Minibinder designs against a PadR N-terminal domain-containing protein

The target was the transcription regulator PadR N-terminal domain-containing protein from Actinomycetota.

Target sequence: MSQLVLATSGSSPVTHSWEHLSAAPTMASRQPSRALLTAWLLLLFERQPAHGYELRRQLEAHGVSTEPAAMYRVLRKLEGDGCATSSWAKSVSGPRRRQYELTTQGRRELDELVATLTATHDAHAAFLQAHQRALRESR

Starting binder: NSGLSFIEQLLLTFDGDTLKEFQNDPDLFDMVMQIAIYEQLDKAKKEYESGKISKKEYKKKKKYYINELKQLEKLYKILKKQVKEQKKKAEKNQ

Folding the sequences together gives this model.
Amino acid sequence: MSQLVLATSGSSPVTHSWEHLSAAPTMASRQPSRALLTAWLLLLFERQPAHGYELRRQLEAHGVSTEPAAMYRVLRKLEGDGCATSSWAKSVSGPRRRQYELTTQGRRELDELVATLTATHDAHAAFLQAHQRALRESR
Amino acid sequence: NSGLSFIEQLLLTFDGDTLKEFQNDPDLFDMVMQIAIYEQLDKAKKEYESGKISKKEYKKKKKYYINELKQLEKLYKILKKQVKEQKKKAEKNQ
Repeated sequence: MSQLVLATSGSSPVTHSWEHLSAAPTMASRQPSRALLTAWLLLLFERQPAHGYELRRQLEAHGVSTEPAAMYRVLRKLEGDGCATSSWAKSVSGPRRRQYELTTQGRRELDELVATLTATHDAHAAFLQAHQRALRESR
Repeated sequence: NSGLSFIEQLLLTFDGDTLKEFQNDPDLFDMVMQIAIYEQLDKAKKEYESGKISKKEYKKKKKYYINELKQLEKLYKILKKQVKEQKKKAEKNQ
């Protein structure tokens, strides 16, 4: 766990402790932010009513991986906040399925999330552009 | 042949905190199990479409997992009733 970092005579603390991590897994799985997951779910409801498996499959197709329980907790909050409604869709030959639909309040929430995500994206883009300028100027 | 249904086998993969959460939140339980069962139905359909299993094998798998969904609905109703009864007891003890 904690690396033994030996302070040396002032240049940089050089650690040589990485040798024991020879089989360290690179488990860089990133969970989406709650805001991004929420925005995707609201967007998917806007297109058509959908049940949980289909929602998860569509999220995966867009590179958004989430555990079913985490997705459910967002869905529960969206319902509790009045942003989505759910109902049991009946099937002639199969068991019932819970489907989710967007409400007018959910549409407003989606618009607000899109605005927030746009601002975040623009800020990230501005930083990346500034970094590229700095690299060119320092040459 | 092990005597465990798909739902029972899946439940064995969760830790005790998650199982307790399922008991107290039937809608969570229902969503998690439905997703897993539909994943199996989709897998069977893809295996049939790619020629890995016969139409007879696909129909047998489909029938099995649809029955698991029907069993899930029964379990969901039982859990909903149990949660309602526990809420009633907690309010009475105030």

None of these binders was made or assayed; all structures and binding effects are predictions.

1. M31V in binder helix 3, with L69F in helix 4, was predicted to impair binding. M31 had packed against target Y72, L75 and Y100, whereas the shorter valine reached only Y72. F69 touched target P95, as leucine had. The binder shifted and its D25 lost hold of Y72, but neither mutation could be blamed individually.

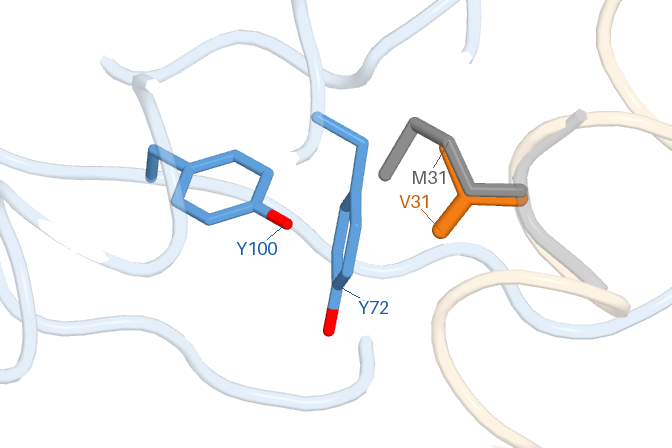
M31V near target Y72 and Y100, with the old binder overlaid on the new pose (old side chain gray, new orange, target residues blue). Here and below, any dashes link polar atoms that lie close in one sampled model; the text counts only contacts that most of the models share.

2. D27E and I35L, both in helix 3, were strongly disfavored by the calculation. Binder D27 had packed on target Y72 and formed a salt bridge with R98, while I35 lay against target G52, Y53 and P68. Both changes were chemically conservative, yet no reliable pose emerged, leaving the cause unresolved.

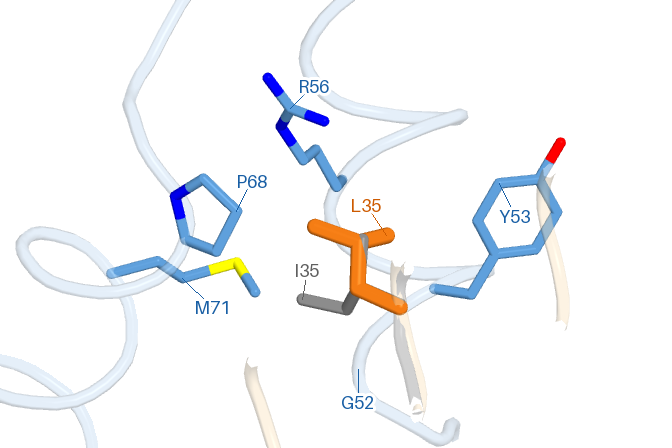
I35L overlaid on the earlier design's pose, near target G52, Y53, R56, P68 and M71.

3. E39L, in helix 3, was expected to hurt binding. Glutamate had rested on target Y53 and paired with R56; leucine only grazed Y53. Losing both the charge pair and the packing probably explained the result.

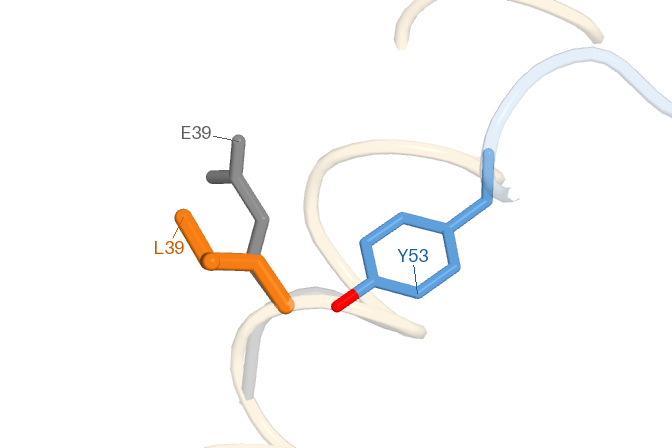
E39L beside target Y53, with the old binder overlaid.

4. With Q34L, also in helix 3, the binder was predicted to bind worse. Glutamine had brushed target R96 and R97, and leucine brushed only R96. The binder moved, gaining contacts with target P95 and R98 but breaking its D25 contacts with Y72 and its D27 salt bridge to R98. A hydrophobic side chain seemed poorly suited to these arginine neighbors.

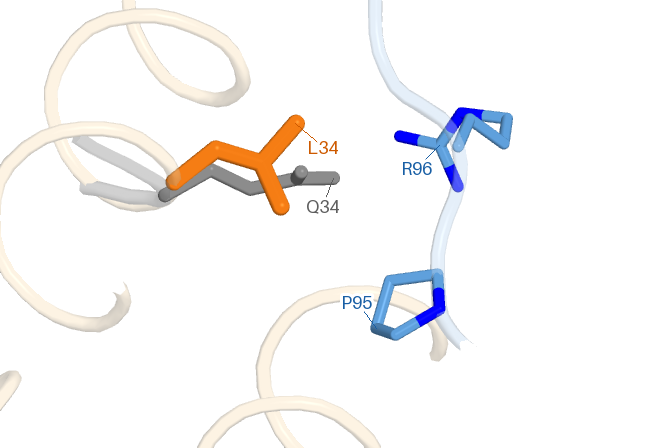
Q34L near target P95 and R96, with the old binder overlaid.

5. Q34E was predicted to improve binding. Glutamate, similar in size to glutamine but negatively charged, turned a glancing contact with target R97 into a salt bridge as the pose adjusted. That pairing was the likely benefit, and this design became the baseline.

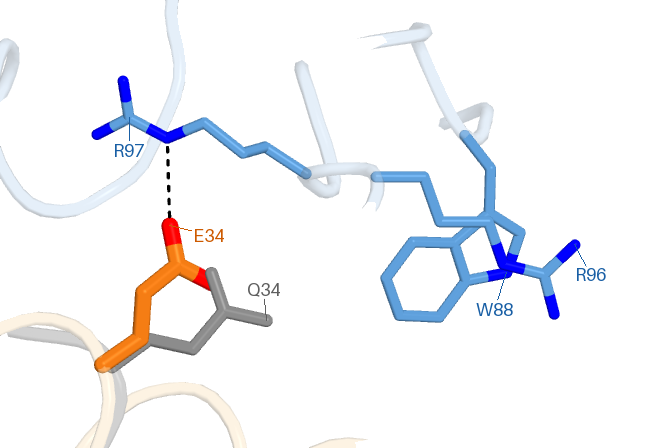
Q34E with target W88, R96 and R97.

6. L12Q, in helix 1, left predicted binding about the same. Neither leucine nor the polar glutamine made a persistent target contact, and the mutation was not kept.

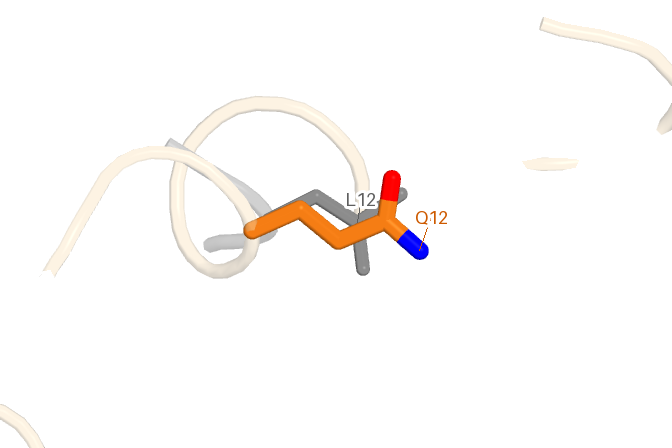
L12Q, with no target residue close enough to draw.

7. Q23N, in helix 2, was essentially neutral in the calculation. The pose moved, but neither amide side chain engaged the target consistently. The baseline stayed as it was.

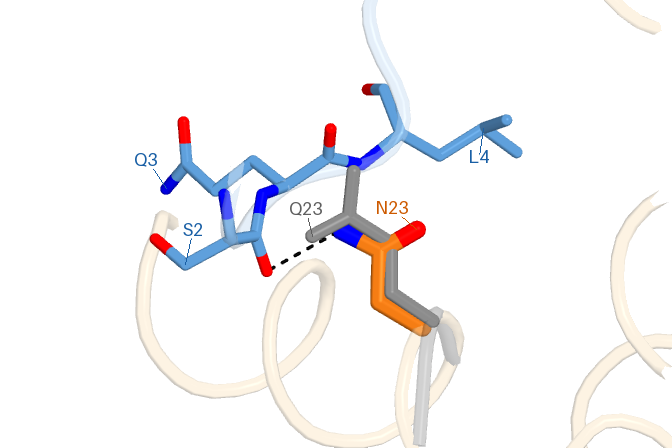
Q23N near target S2, Q3 and L4, with the old binder overlaid.

8. E34A was predicted to destabilize the complex. Alanine gave up the salt bridge to target R97 without forming any lasting contact, and the binder shifted. This supported the inference that the carboxylate was useful here.

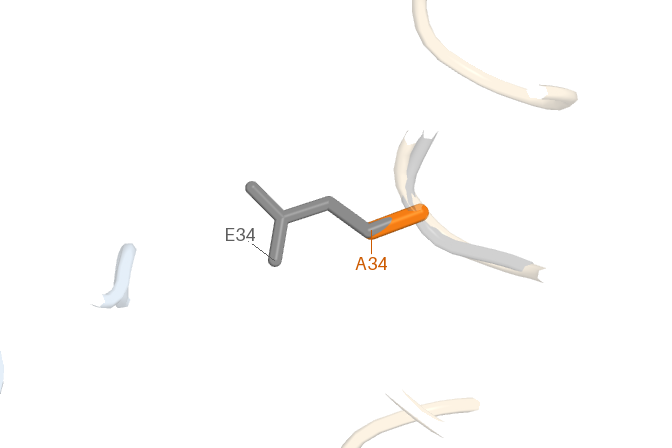
E34A with the old binder overlaid and no target residue close enough to draw.

9. K46M, in helix 3, made no appreciable difference to predicted binding. Neither side chain held a steady target contact. Binder D42 gained packing against target Y53 in a shifted pose, but the baseline was retained.

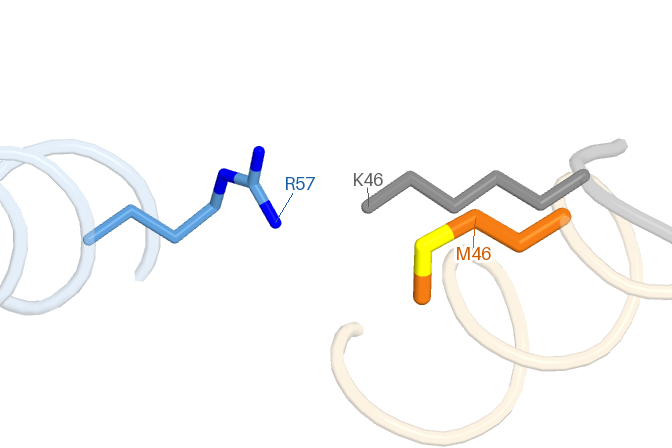
K46M near target R57.

10. The calculation favored M31F. Phenylalanine kept methionine's contacts with target Y72, L75 and Y100 and added G52, P68 and M71, suggesting that the broad ring filled this largely hydrophobic pocket more completely. Elsewhere, binder D30 paired with target R96 and D42 packed on Y53. This design, carrying Q34E and M31F, became the baseline.

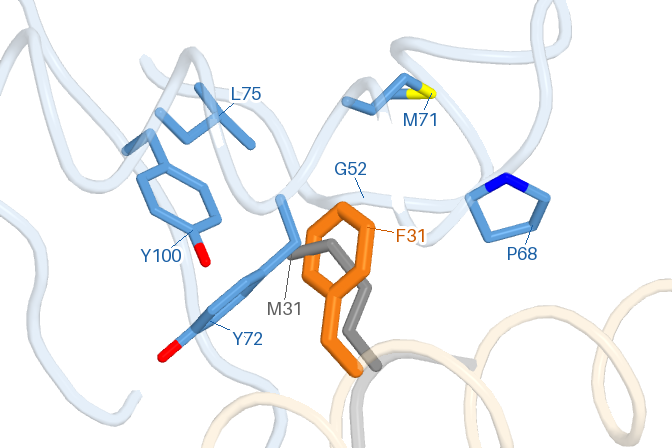
M31F among target G52, P68, M71, Y72, L75 and Y100.

11. E34K was predicted to bind worse than the baseline. Glutamate's packing and salt bridge with target R97 gave way to a hydrogen bond to the R96 backbone. The binder shifted, picking up target V5, W18 and P68 while losing some contacts with Y72 and R96. A positive charge among arginines was a plausible liability.

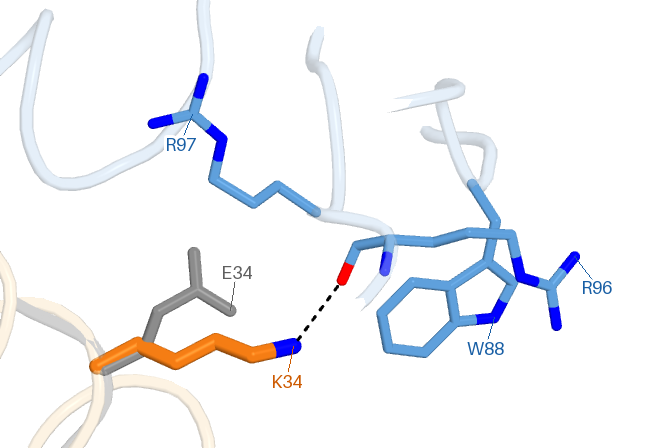
E34K near target W88, R96 and R97, with the old binder overlaid.

12. E34R was expected to hurt binding as well. Arginine packed on target W88 and hydrogen-bonded to the R96 backbone, but lost the R97 pairing. The move also broke binder D30's salt bridge to target R96 and binder Y76's hydrogen bond to target R98. The new contacts apparently could not replace a complementary charge.

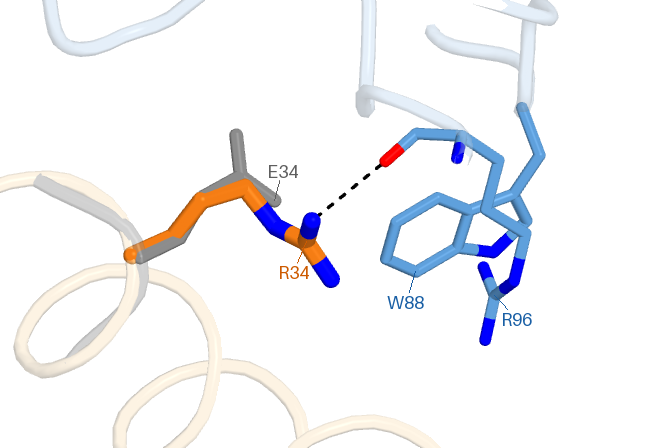
E34R near target W88 and R96, with the old binder overlaid.

13. F31Y was predicted to impair binding severely. The ring still touched target G52, P68, M71, Y72 and L75, but lost Y100 as the pose shifted. That loss alone hardly explained so large an effect; the added hydroxyl may have crowded the pocket or been costly to bury.

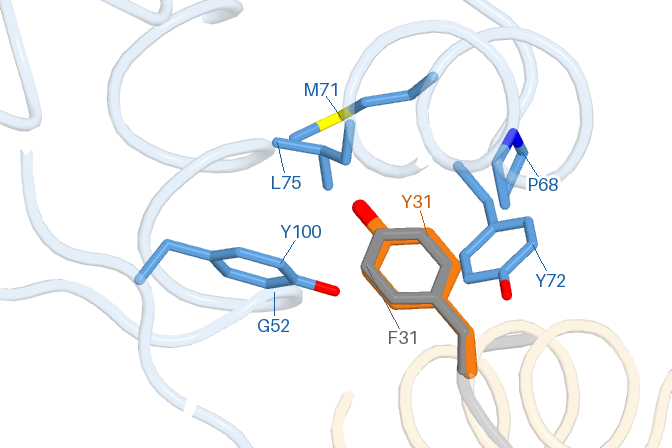
F31Y among target G52, P68, M71, Y72, L75 and Y100.

14. F31L was heavily disfavored by the calculation. Leucine kept target G52, M71 and Y72 but no longer reached P68, L75 or Y100. The binder shifted and lost its D30 salt bridge to R96 and its D42 packing on Y53. Hydrophobicity without the ring's size and shape appeared insufficient.

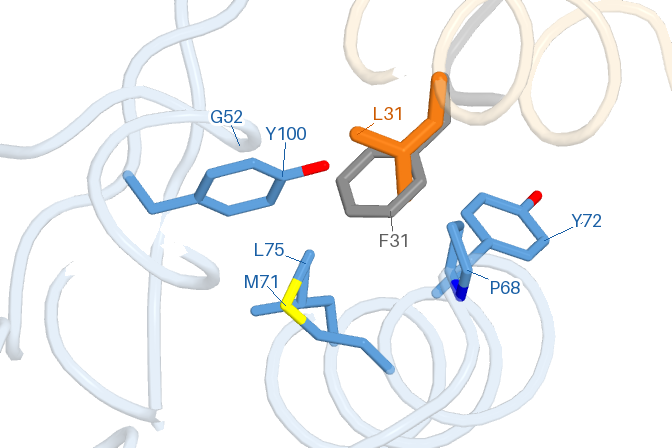
F31L among target G52, P68, M71, Y72, L75 and Y100.

15. Q23N together with K70Y, in helix 4, was predicted to stabilize the complex. N23 still made no steady contact. Where lysine had only skimmed target P95, tyrosine packed against G94 and P95 and hydrogen-bonded to the G94 backbone. Binder V32, I66 and E73 gained packing on target P68, S93 and P95, respectively, while D30 and E73 released R96. Since Q23N had been neutral on an earlier baseline, K70Y was the likelier contributor, though it was never tried alone. Both mutations entered the baseline.

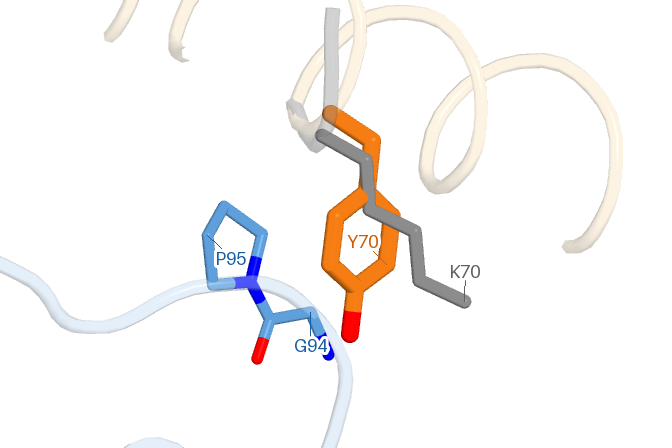
K70Y beside target G94 and P95.

16. F31Y combined with E34H was predicted to bind far worse. Y31 again lost target Y100, and H34 exchanged the R97 salt bridge for a hydrogen bond to the R96 backbone. In the shifted pose, binder D30 and E73 regained R96, but D25 left target Y72 and I35 left Y53. F31Y had been very unfavorable by itself, so histidine's share remained unclear.

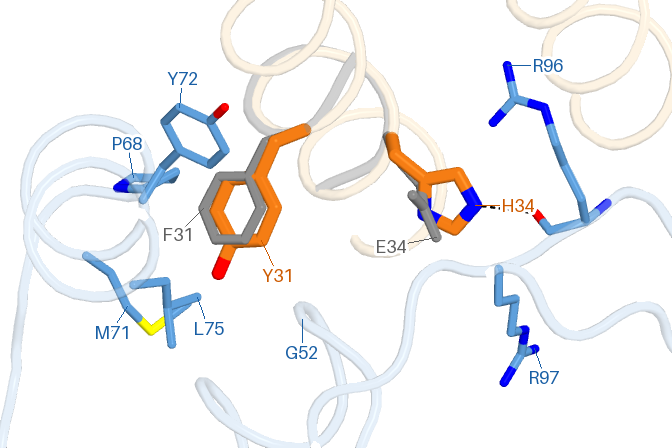
F31Y and E34H near target G52, P68, M71, Y72, L75, R96 and R97, with the old binder overlaid.

The best design was number 15, carrying Q23N, M31F, Q34E and K70Y. It had a confidently modelled interface and was predicted to bind far better than the starting binder.

Final binder: NSGLSFIEQLLLTFDGDTLKEFNNDPDLFDFVMEIAIYEQLDKAKKEYESGKISKKEYKKKKKYYINELYQLEKLYKILKKQVKEQKKKAEKNQ

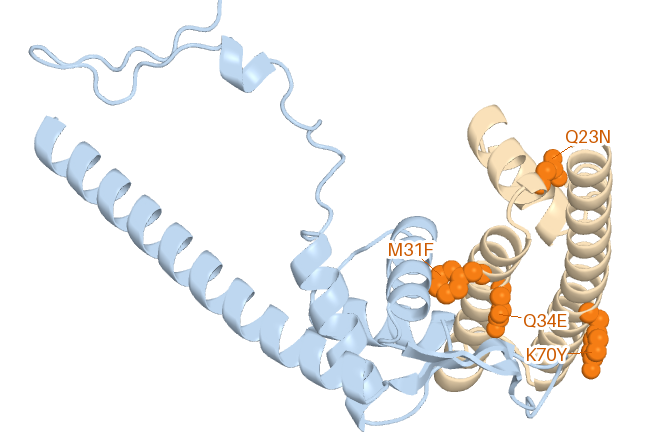
The whole final complex, with the target pale blue, the binder pale orange and the side chains changed from the start as orange spheres.

The predictions favored an interface centered on binder helix 3, with phenylalanine at 31 filling the pocket between target G52, P68, M71, Y72, L75 and Y100. Glutamate was preferred at 34, facing target R97, and at 39, facing R56. Tyrosine at 70 appeared to suit the target's G94–P95 loop, offering both a flat ring and a hydrogen bond.

Around these positions, binder L28, V32 and I35 supplied hydrophobic packing, Y38 and D42 met target Y53, and Y76 lay on W88. Acidic E21, D25 and D27 paired with target R73, R76 and R98, respectively. None of these was tested individually, and the single mutations at 12, 23 and 46 made little difference.

The calculations argued against leucine or tyrosine at 31, nonpolar or positive residues at 34, leucine at 39, and the pairs M31V with L69F and D27E with I35L. Overall, they favored a well-fitted nonpolar ring surrounded by acids placed to meet the target's arginines.